# Fitting a nanobody to a putative monodehydroascorbate reductase

How do you cover exposed aromatic and aliphatic side chains when charged groups sit right beside them? Burying greasy surface is usually favorable, but stripping water from a charge is costly. That was the problem at this site on a putative monodehydroascorbate reductase (NADH) from Fabaceae. All structures and binding outcomes here were computed, and none came from an assay.

Target sequence, possibly a single domain: MEGQEYLKKSKVIKIDSKKSWEHYISYATNQSYPVVVHFSAFWCVPSIQMNPFFQELASNYQDVLFLTLDVDEVKEIASKMEIKAIPTFLFLNGGTLVDKIVGANPDEIRKRVDHFIQSTPS

Starting nanobody (VHH): EVQLVESGGGLVQPGRSLTLSCAASGFTLIGLSVGWYRQAPGKQRELVAAIQDSNIEYADSVKGRFTISRDNAKNSIYLQMNSLRPEDTALYYCAAGDKDKGFVYWGQGTQVTVSS

This is the structural model for those sequences.
Amino acid sequence: MEGQEYLKKSKVIKIDSKKSWEHYISYATNQSYPVVVHFSAFWCVPSIQMNPFFQELASNYQDVLFLTLDVDEVKEIASKMEIKAIPTFLFLNGGTLVDKIVGANPDEIRKRVDHFIQSTPS
Amino acid sequence: EVQLVESGGGLVQPGRSLTLSCAASGFTLIGLSVGWYRQAPGKQRELVAAIQDSNIEYADSVKGRFTISRDNAKNSIYLQMNSLRPEDTALYYCAAGDKDKGFVYWGQGTQVTVSS
């Protein structure tokens, strides 16, 4: 009696420390790997509601690192990246910020991910 | 059967206090992000106060005047509102959500009116 366990092929990586942030950003920088970061907060309903959408993106775009963090868990990162509104999505290529979307707009975010992928060097 | 029910709203004079209550039924608030949000006519719904575990966030406009608290045994949250001002007039909503799973439940709202 063994049920099929759900296997996740992609995932959003939760950043809960400055050390974890530096690890993944350094990895992506060294590999010129595309990154999309979701800055969220537990008190922000629109950002909470974006989490299933962000997971959908991660499952559809497996060549991109999708990171999420709560600005209250990692305040120094949110300050360093000058996050002033929640949710905010940052697009990084090789460690360089190339796009920023403020607000919970799934259609716009998906468009920019598509554009980001097509314009990112392999 | 899942419900959040707010109570304690009403008409009060400026400078007075109110306590809002929100009771959950059909689910537990333990482990969830829970809080109070408000919407004045013609404005967007905005955060008032929220709590998850030991983390508490207040809107700047209410810091020092409002206090959120949670009673896990009663499956309830509260908002103590002191030094009320006319700009605090709004429909106050209780909400509960799991930030990792992305679902949010809303109450029906309780009206707070601060007026002479």

Numbering is sequential along each chain, with no antibody scheme applied. In the starting model, the binder's S33, Y37, L47 and CDR2 surrounded the target's loop residues F42 and W43, while CDR3 reached its helical residues V45, I48 and N51. Each step made one swap in the parent sequence, meaning the best binder up to that point.

## CDR3 and the CDR1 serine

In step 1, G102V was predicted to bind worse than the parent sequence. This CDR3 glycine only grazed the target's I48, Q49 and P52. The valine variant could not be placed reliably, so its contacts were unknown.

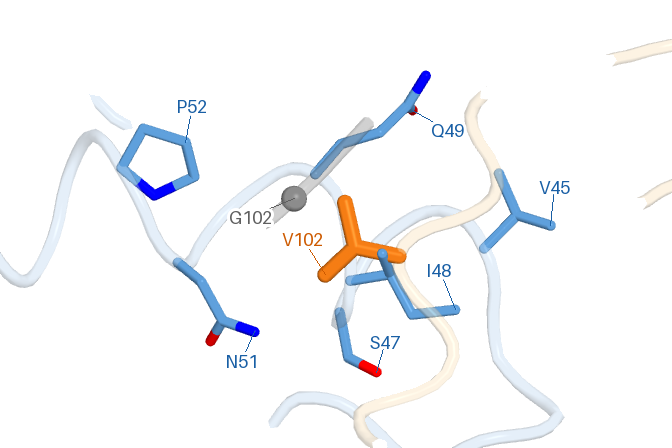
G102V laid onto the parent's pose, with the old residue gray, the new one orange and target residues, including I48, Q49 and P52, blue. Dashes in these pictures mark polar contacts in a single prediction; the text counts only contacts that most of the models share.

Step 2, S33G, gave a worse predicted binder than the parent sequence. The CDR1 serine had rested against the target's F42 and hydrogen-bonded to its backbone. No dependable pose emerged for glycine, but losing the hydroxyl was a plausible cause.

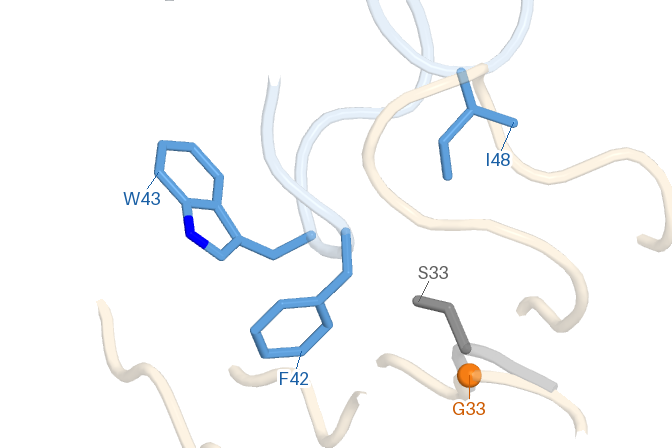
S33G overlaid on the parent's pose, beside target F42, W43 and I48.

Step 3, G102W, was classed by the prediction as affinity-reducing. The largest side chain replaced the glycine beside the target's helical face, and the binding geometry became uncertain.

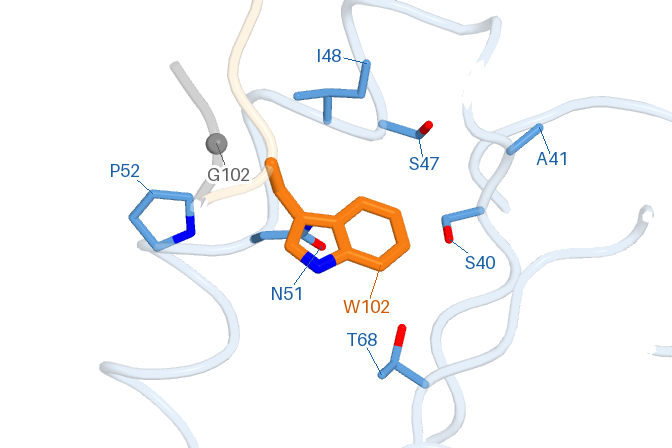
G102W laid onto the parent's pose, near target S47, I48, N51 and P52.

With D100T in step 4, predicted affinity fell. This CDR3 aspartate had no lasting contact with the target and the threonine variant had no trustworthy pose, so contacts did not explain the loss.

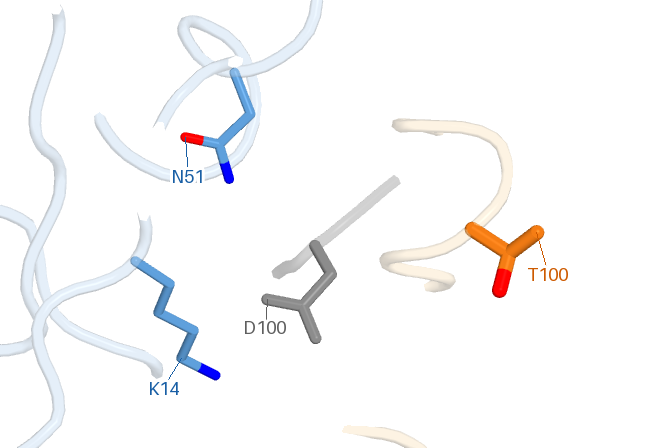
D100T overlaid on the parent's pose, with target K14 and N51.

In step 5, the G102I variant's affinity was estimated to be lower than that of the parent sequence, and its placement was unresolved. Like valine, isoleucine branches close to the backbone, which may have restricted a loop shape that glycine allowed.

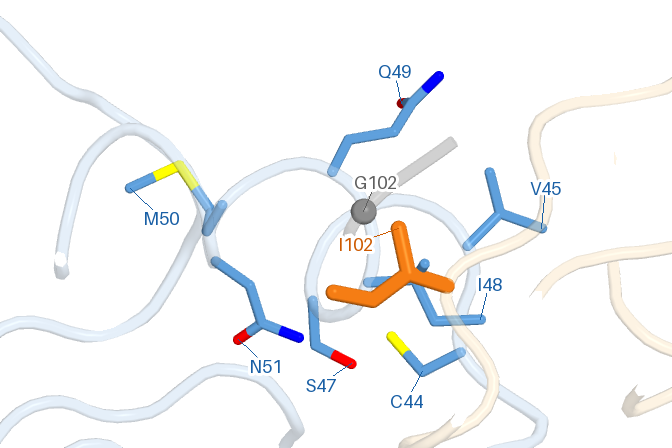
G102I laid onto the parent's pose, near target V45, I48, Q49 and N51.

Step 6, D100H, was expected to weaken binding, and gave no reliable pose. Since threonine had also fared worse, the aspartate may have supported CDR3 indirectly. The starting design remained the parent sequence.

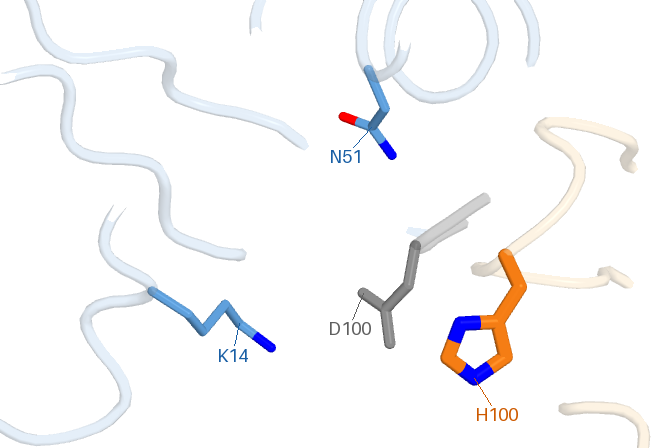
D100H with target K14 and N51.

## CDR2 and the edge of CDR3

In step 7, N55R was predicted to bind better than the parent sequence. The CDR2 asparagine had leaned on the target's F42. Arginine kept that contact, lay against the target's E73 and formed salt bridges with D70 and E73. Its long, positively charged side chain probably suited an aromatic ring bordered by acids. Elsewhere, binder E57 gained contact with target F42, and binder K99 lost its packing against target I48. N55R was carried forward.

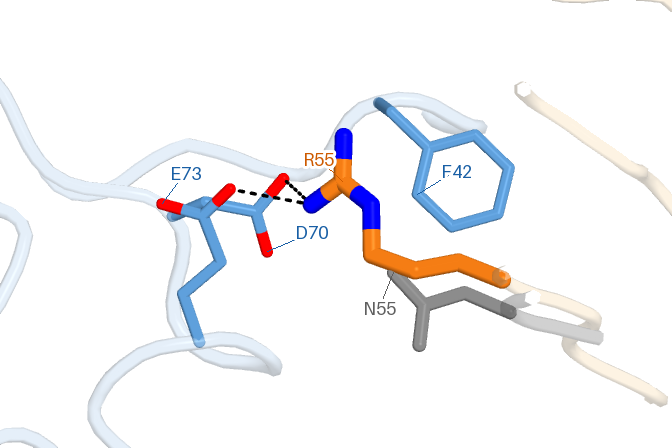
N55R with target F42, D70 and E73.

Step 8, Q52V, produced a far worse predicted binder than the new parent sequence. The CDR2 glutamine had lain against the target's F42. Valine may have been the wrong shape for that contact, though there was no credible pose to check.

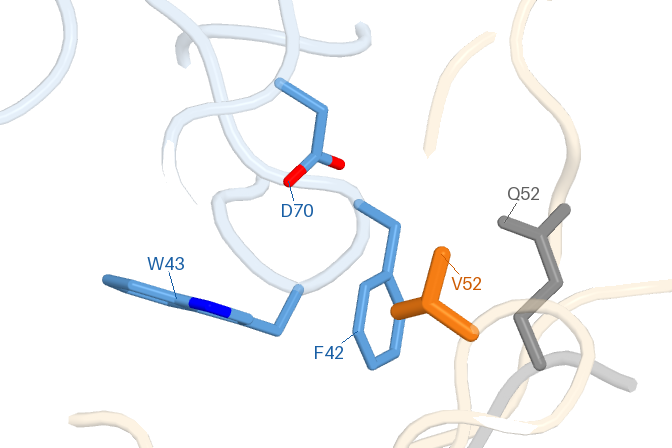
Q52V overlaid on the parent's pose, beside target F42, W43 and D70.

Step 9, G102S, was computed to be strongly affinity-reducing and left the pose unsettled. Even a small polar group was poorly tolerated near the target's I48, Q49 and P52, suggesting that bulk or greasiness alone was not the trouble.

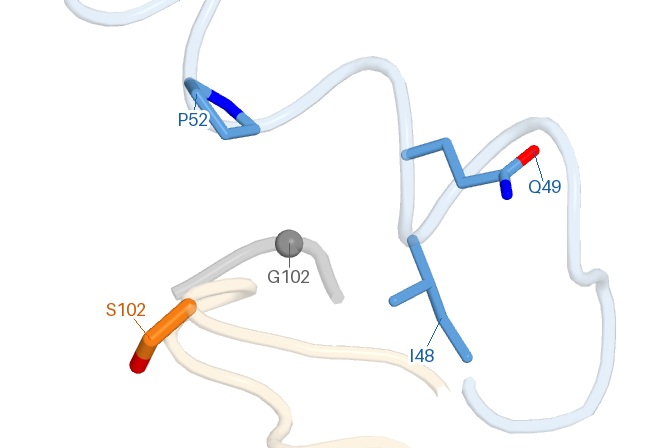
G102S laid onto the parent's pose, near target I48, Q49 and P52.

With E57Y in step 10, much predicted affinity was lost. The CDR2 glutamate had touched the target's F42 and W43 while sitting near the like charge of D72. Tyrosine removed that charge conflict but yielded no reliable pose, leaving the loss unexplained by contacts.

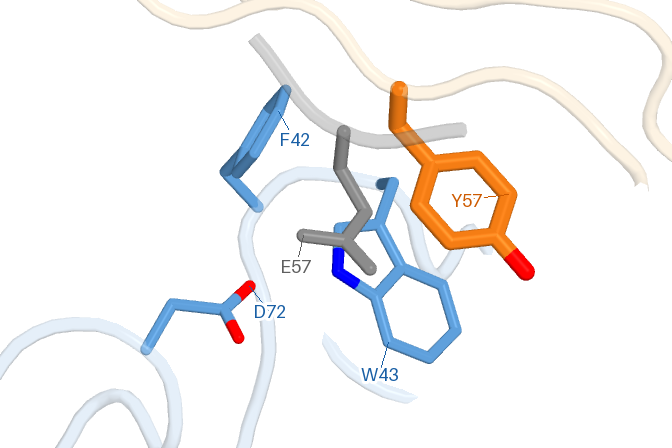
E57Y with target F42, W43 and D72.

In step 11, Q52W put estimated affinity far below that of the parent sequence. Glutamine's contact with the target's F42 gave way to an uncertain pose. With both a smaller and a larger hydrophobe disfavored, glutamine's shape or polarity probably mattered.

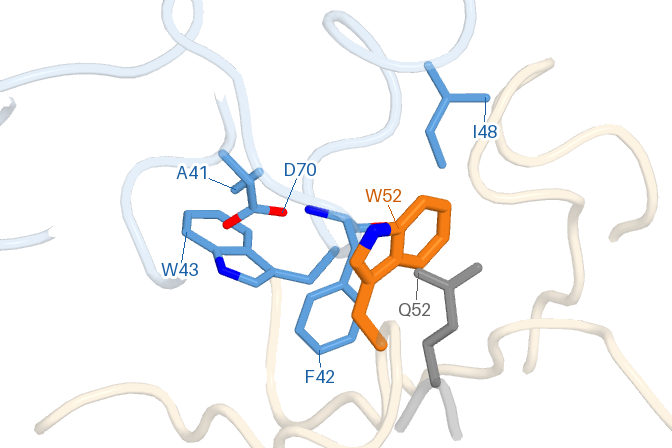
Q52W overlaid on the parent's pose, near target F42, W43, I48 and D70.

## The target's aromatic loop and neighboring helix

In step 12, A50M was predicted to bind about as well as the parent sequence. This CDR2 alanine had contacted the target's F42 and W43, whereas methionine touched only W43. Binder Y37 gained a hydrogen bond to the backbone of target V45, and binder V104 reached target Q49, but the binder's S33 and E57 lost their packing against F42. Gains and losses apparently cancelled, and alanine stayed.

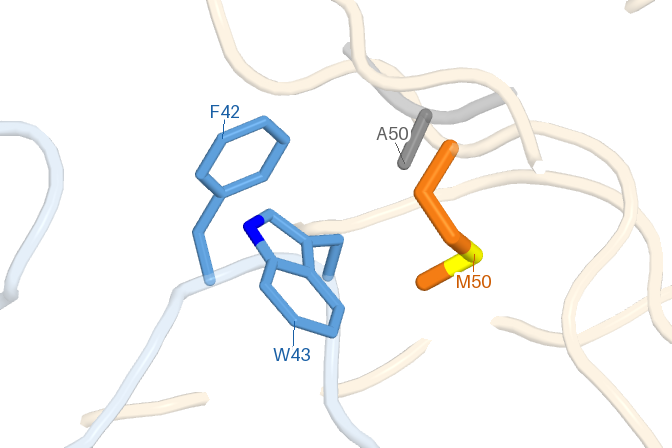
A50M with target F42 and W43.

Step 13, G102R, was modelled as a far worse binder than the parent sequence and could not be positioned with confidence. The target residues that glycine had brushed, I48, Q49 and P52, offered no negative charge to pair with arginine.

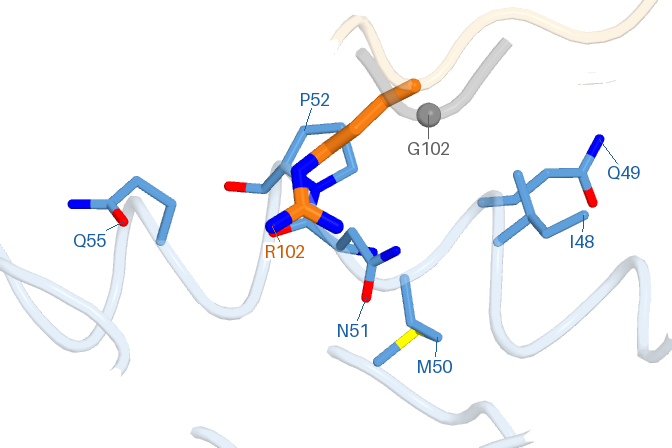
G102R laid onto the parent's pose, near target I48, Q49, P52 and Q55.

Step 14, V104A, came out of the prediction as strongly affinity-reducing. The CDR3 valine had nestled against the target's V45 and I48. The alanine variant had no dependable pose, but trimming two methyl groups probably removed useful hydrophobic cover.

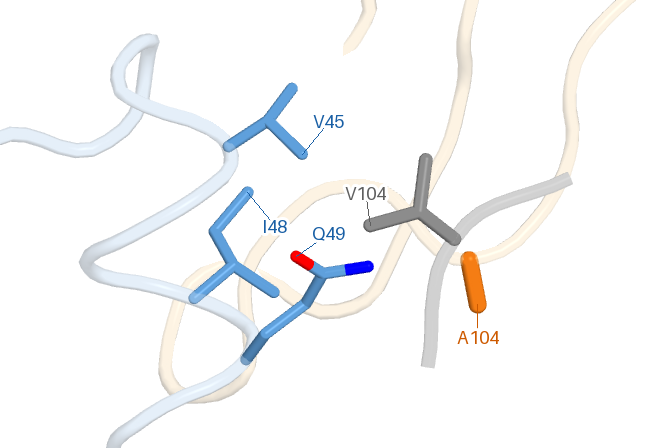
V104A overlaid on the parent's pose, beside target V45, I48 and Q49.

With E57K in step 15, predicted affinity rose greatly. Lysine kept glutamate's packing against the target's F42 and W43, and replaced the like-charge encounter with D72 by a salt bridge. Given the tyrosine result, merely removing the acid seemed insufficient. The benefit probably came from a flexible chain that could lie along the rings and end in a positive charge. E57K joined N55R in the parent sequence.

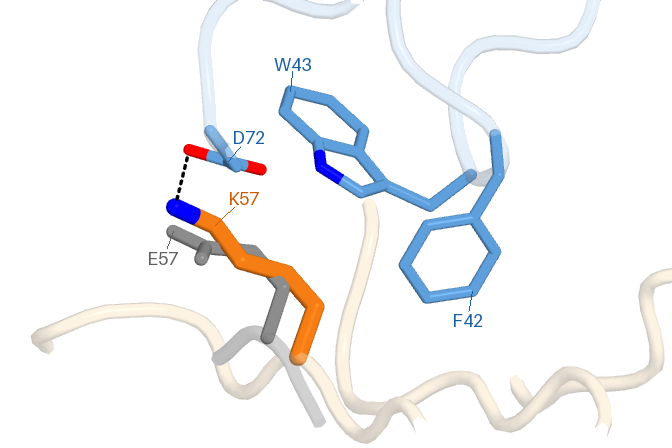
E57K with target F42, W43 and D72.

## CDR3 along the target's helical face

In step 16, the G97L variant's affinity was estimated to be higher than that of the parent sequence. Glycine had scarcely reached the target's I48, while leucine settled against W43, V45 and I48. It probably filled a hydrophobic gap between loop and helix, although binder V104 gave up its own contact with I48. G97L was kept.

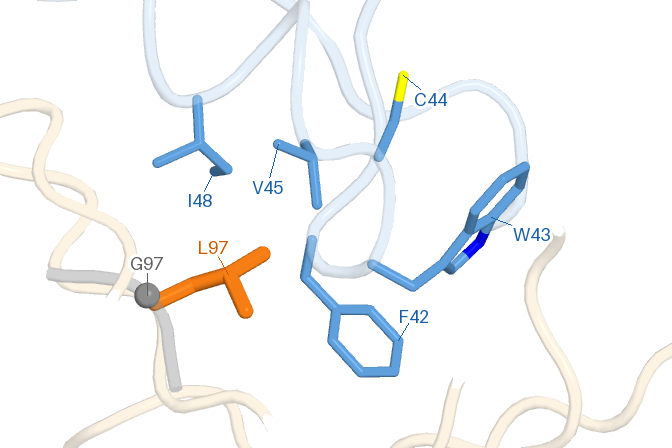
G97L with target W43, V45 and I48.

Step 17, G102H, was expected to weaken binding severely. Where glycine had only skimmed the surface, histidine pressed against the target's N51 and P52. However, binder L97 lost contact with target W43, and binder K99 lost its backbone hydrogen bond to target N51. Accommodating the ring may have shifted CDR3.

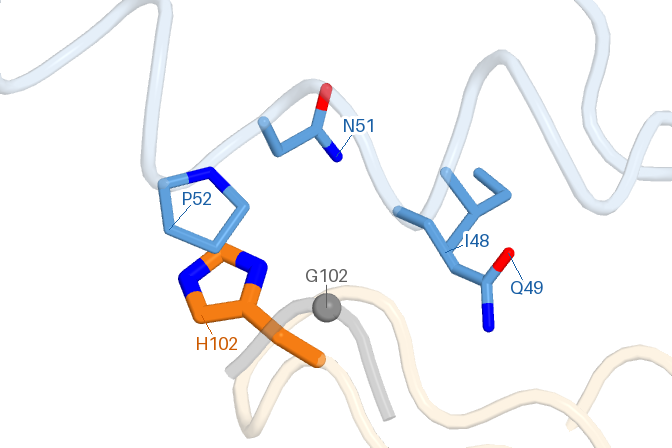
G102H with target I48, Q49, N51 and P52.

In step 18, G102Y was predicted to bind worse than the parent sequence. Tyrosine traded glycine's glancing contacts for packing against the target's N51, P52 and Q55, plus a hydrogen bond to Q55. Binder R55 also no longer sat near the like charge of target K14. Yet binder L97 again lost target W43, suggesting that gains at the rim did not repay disturbed central packing. Glycine stayed.

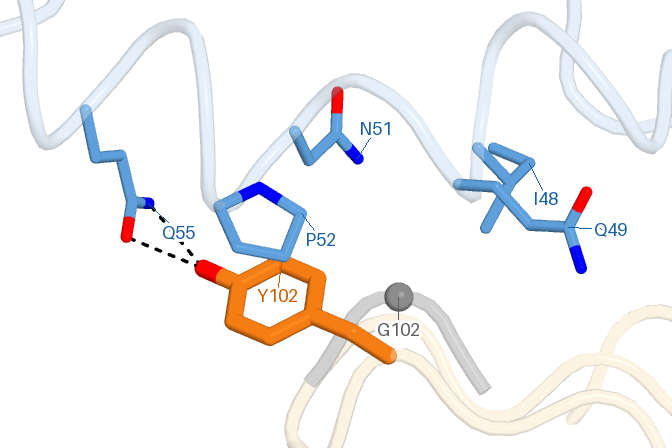
G102Y with target N51, P52 and Q55.

## The whole interface

The best design combined N55R, E57K and G97L. It was predicted to bind far better than the start, with a confidently modelled interface.

Its sequence: EVQLVESGGGLVQPGRSLTLSCAASGFTLIGLSVGWYRQAPGKQRELVAAIQDSRIKYADSVKGRFTISRDNAKNSIYLQMNSLRPEDTALYYCAALDKDKGFVYWGQGTQVTVSS

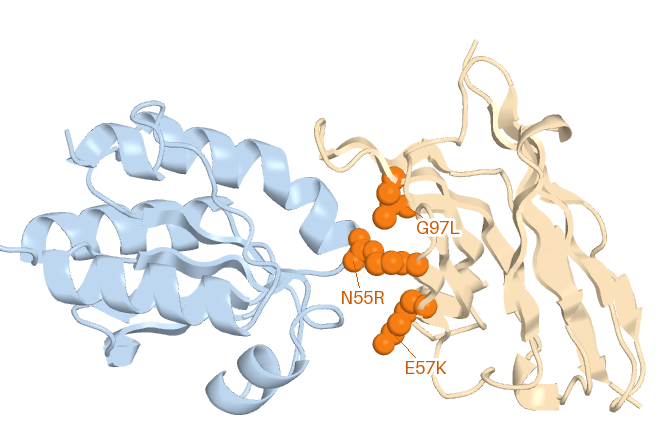
The final complex, with the target pale blue, the binder pale orange and the side chains from N55R, E57K and G97L as orange spheres.

The predictions favored a binder that enclosed the target's F42 and W43 and met the neighboring acids with long, positive side chains. In the final model, binder R55 paired with target D70, and binder K57 with target D72. Around the rings, the favored binder residues were a hydrogen-bonding serine at 33 and glutamine at 52, while methionine at 50 offered no advantage over alanine.

The target's V45 and I48 patch was best served by branched hydrophobes, the binder's L97 and V104. Binder Y37, L47, K99 and W106 also made contacts but were never varied.

The predictions argued against trimming binder positions 33 or 104, putting valine or tryptophan at 52 or tyrosine at 57, and replacing D100 with threonine or histidine. Most consistently, they favored glycine at 102, where every side chain tried lowered predicted affinity, even those that added contacts.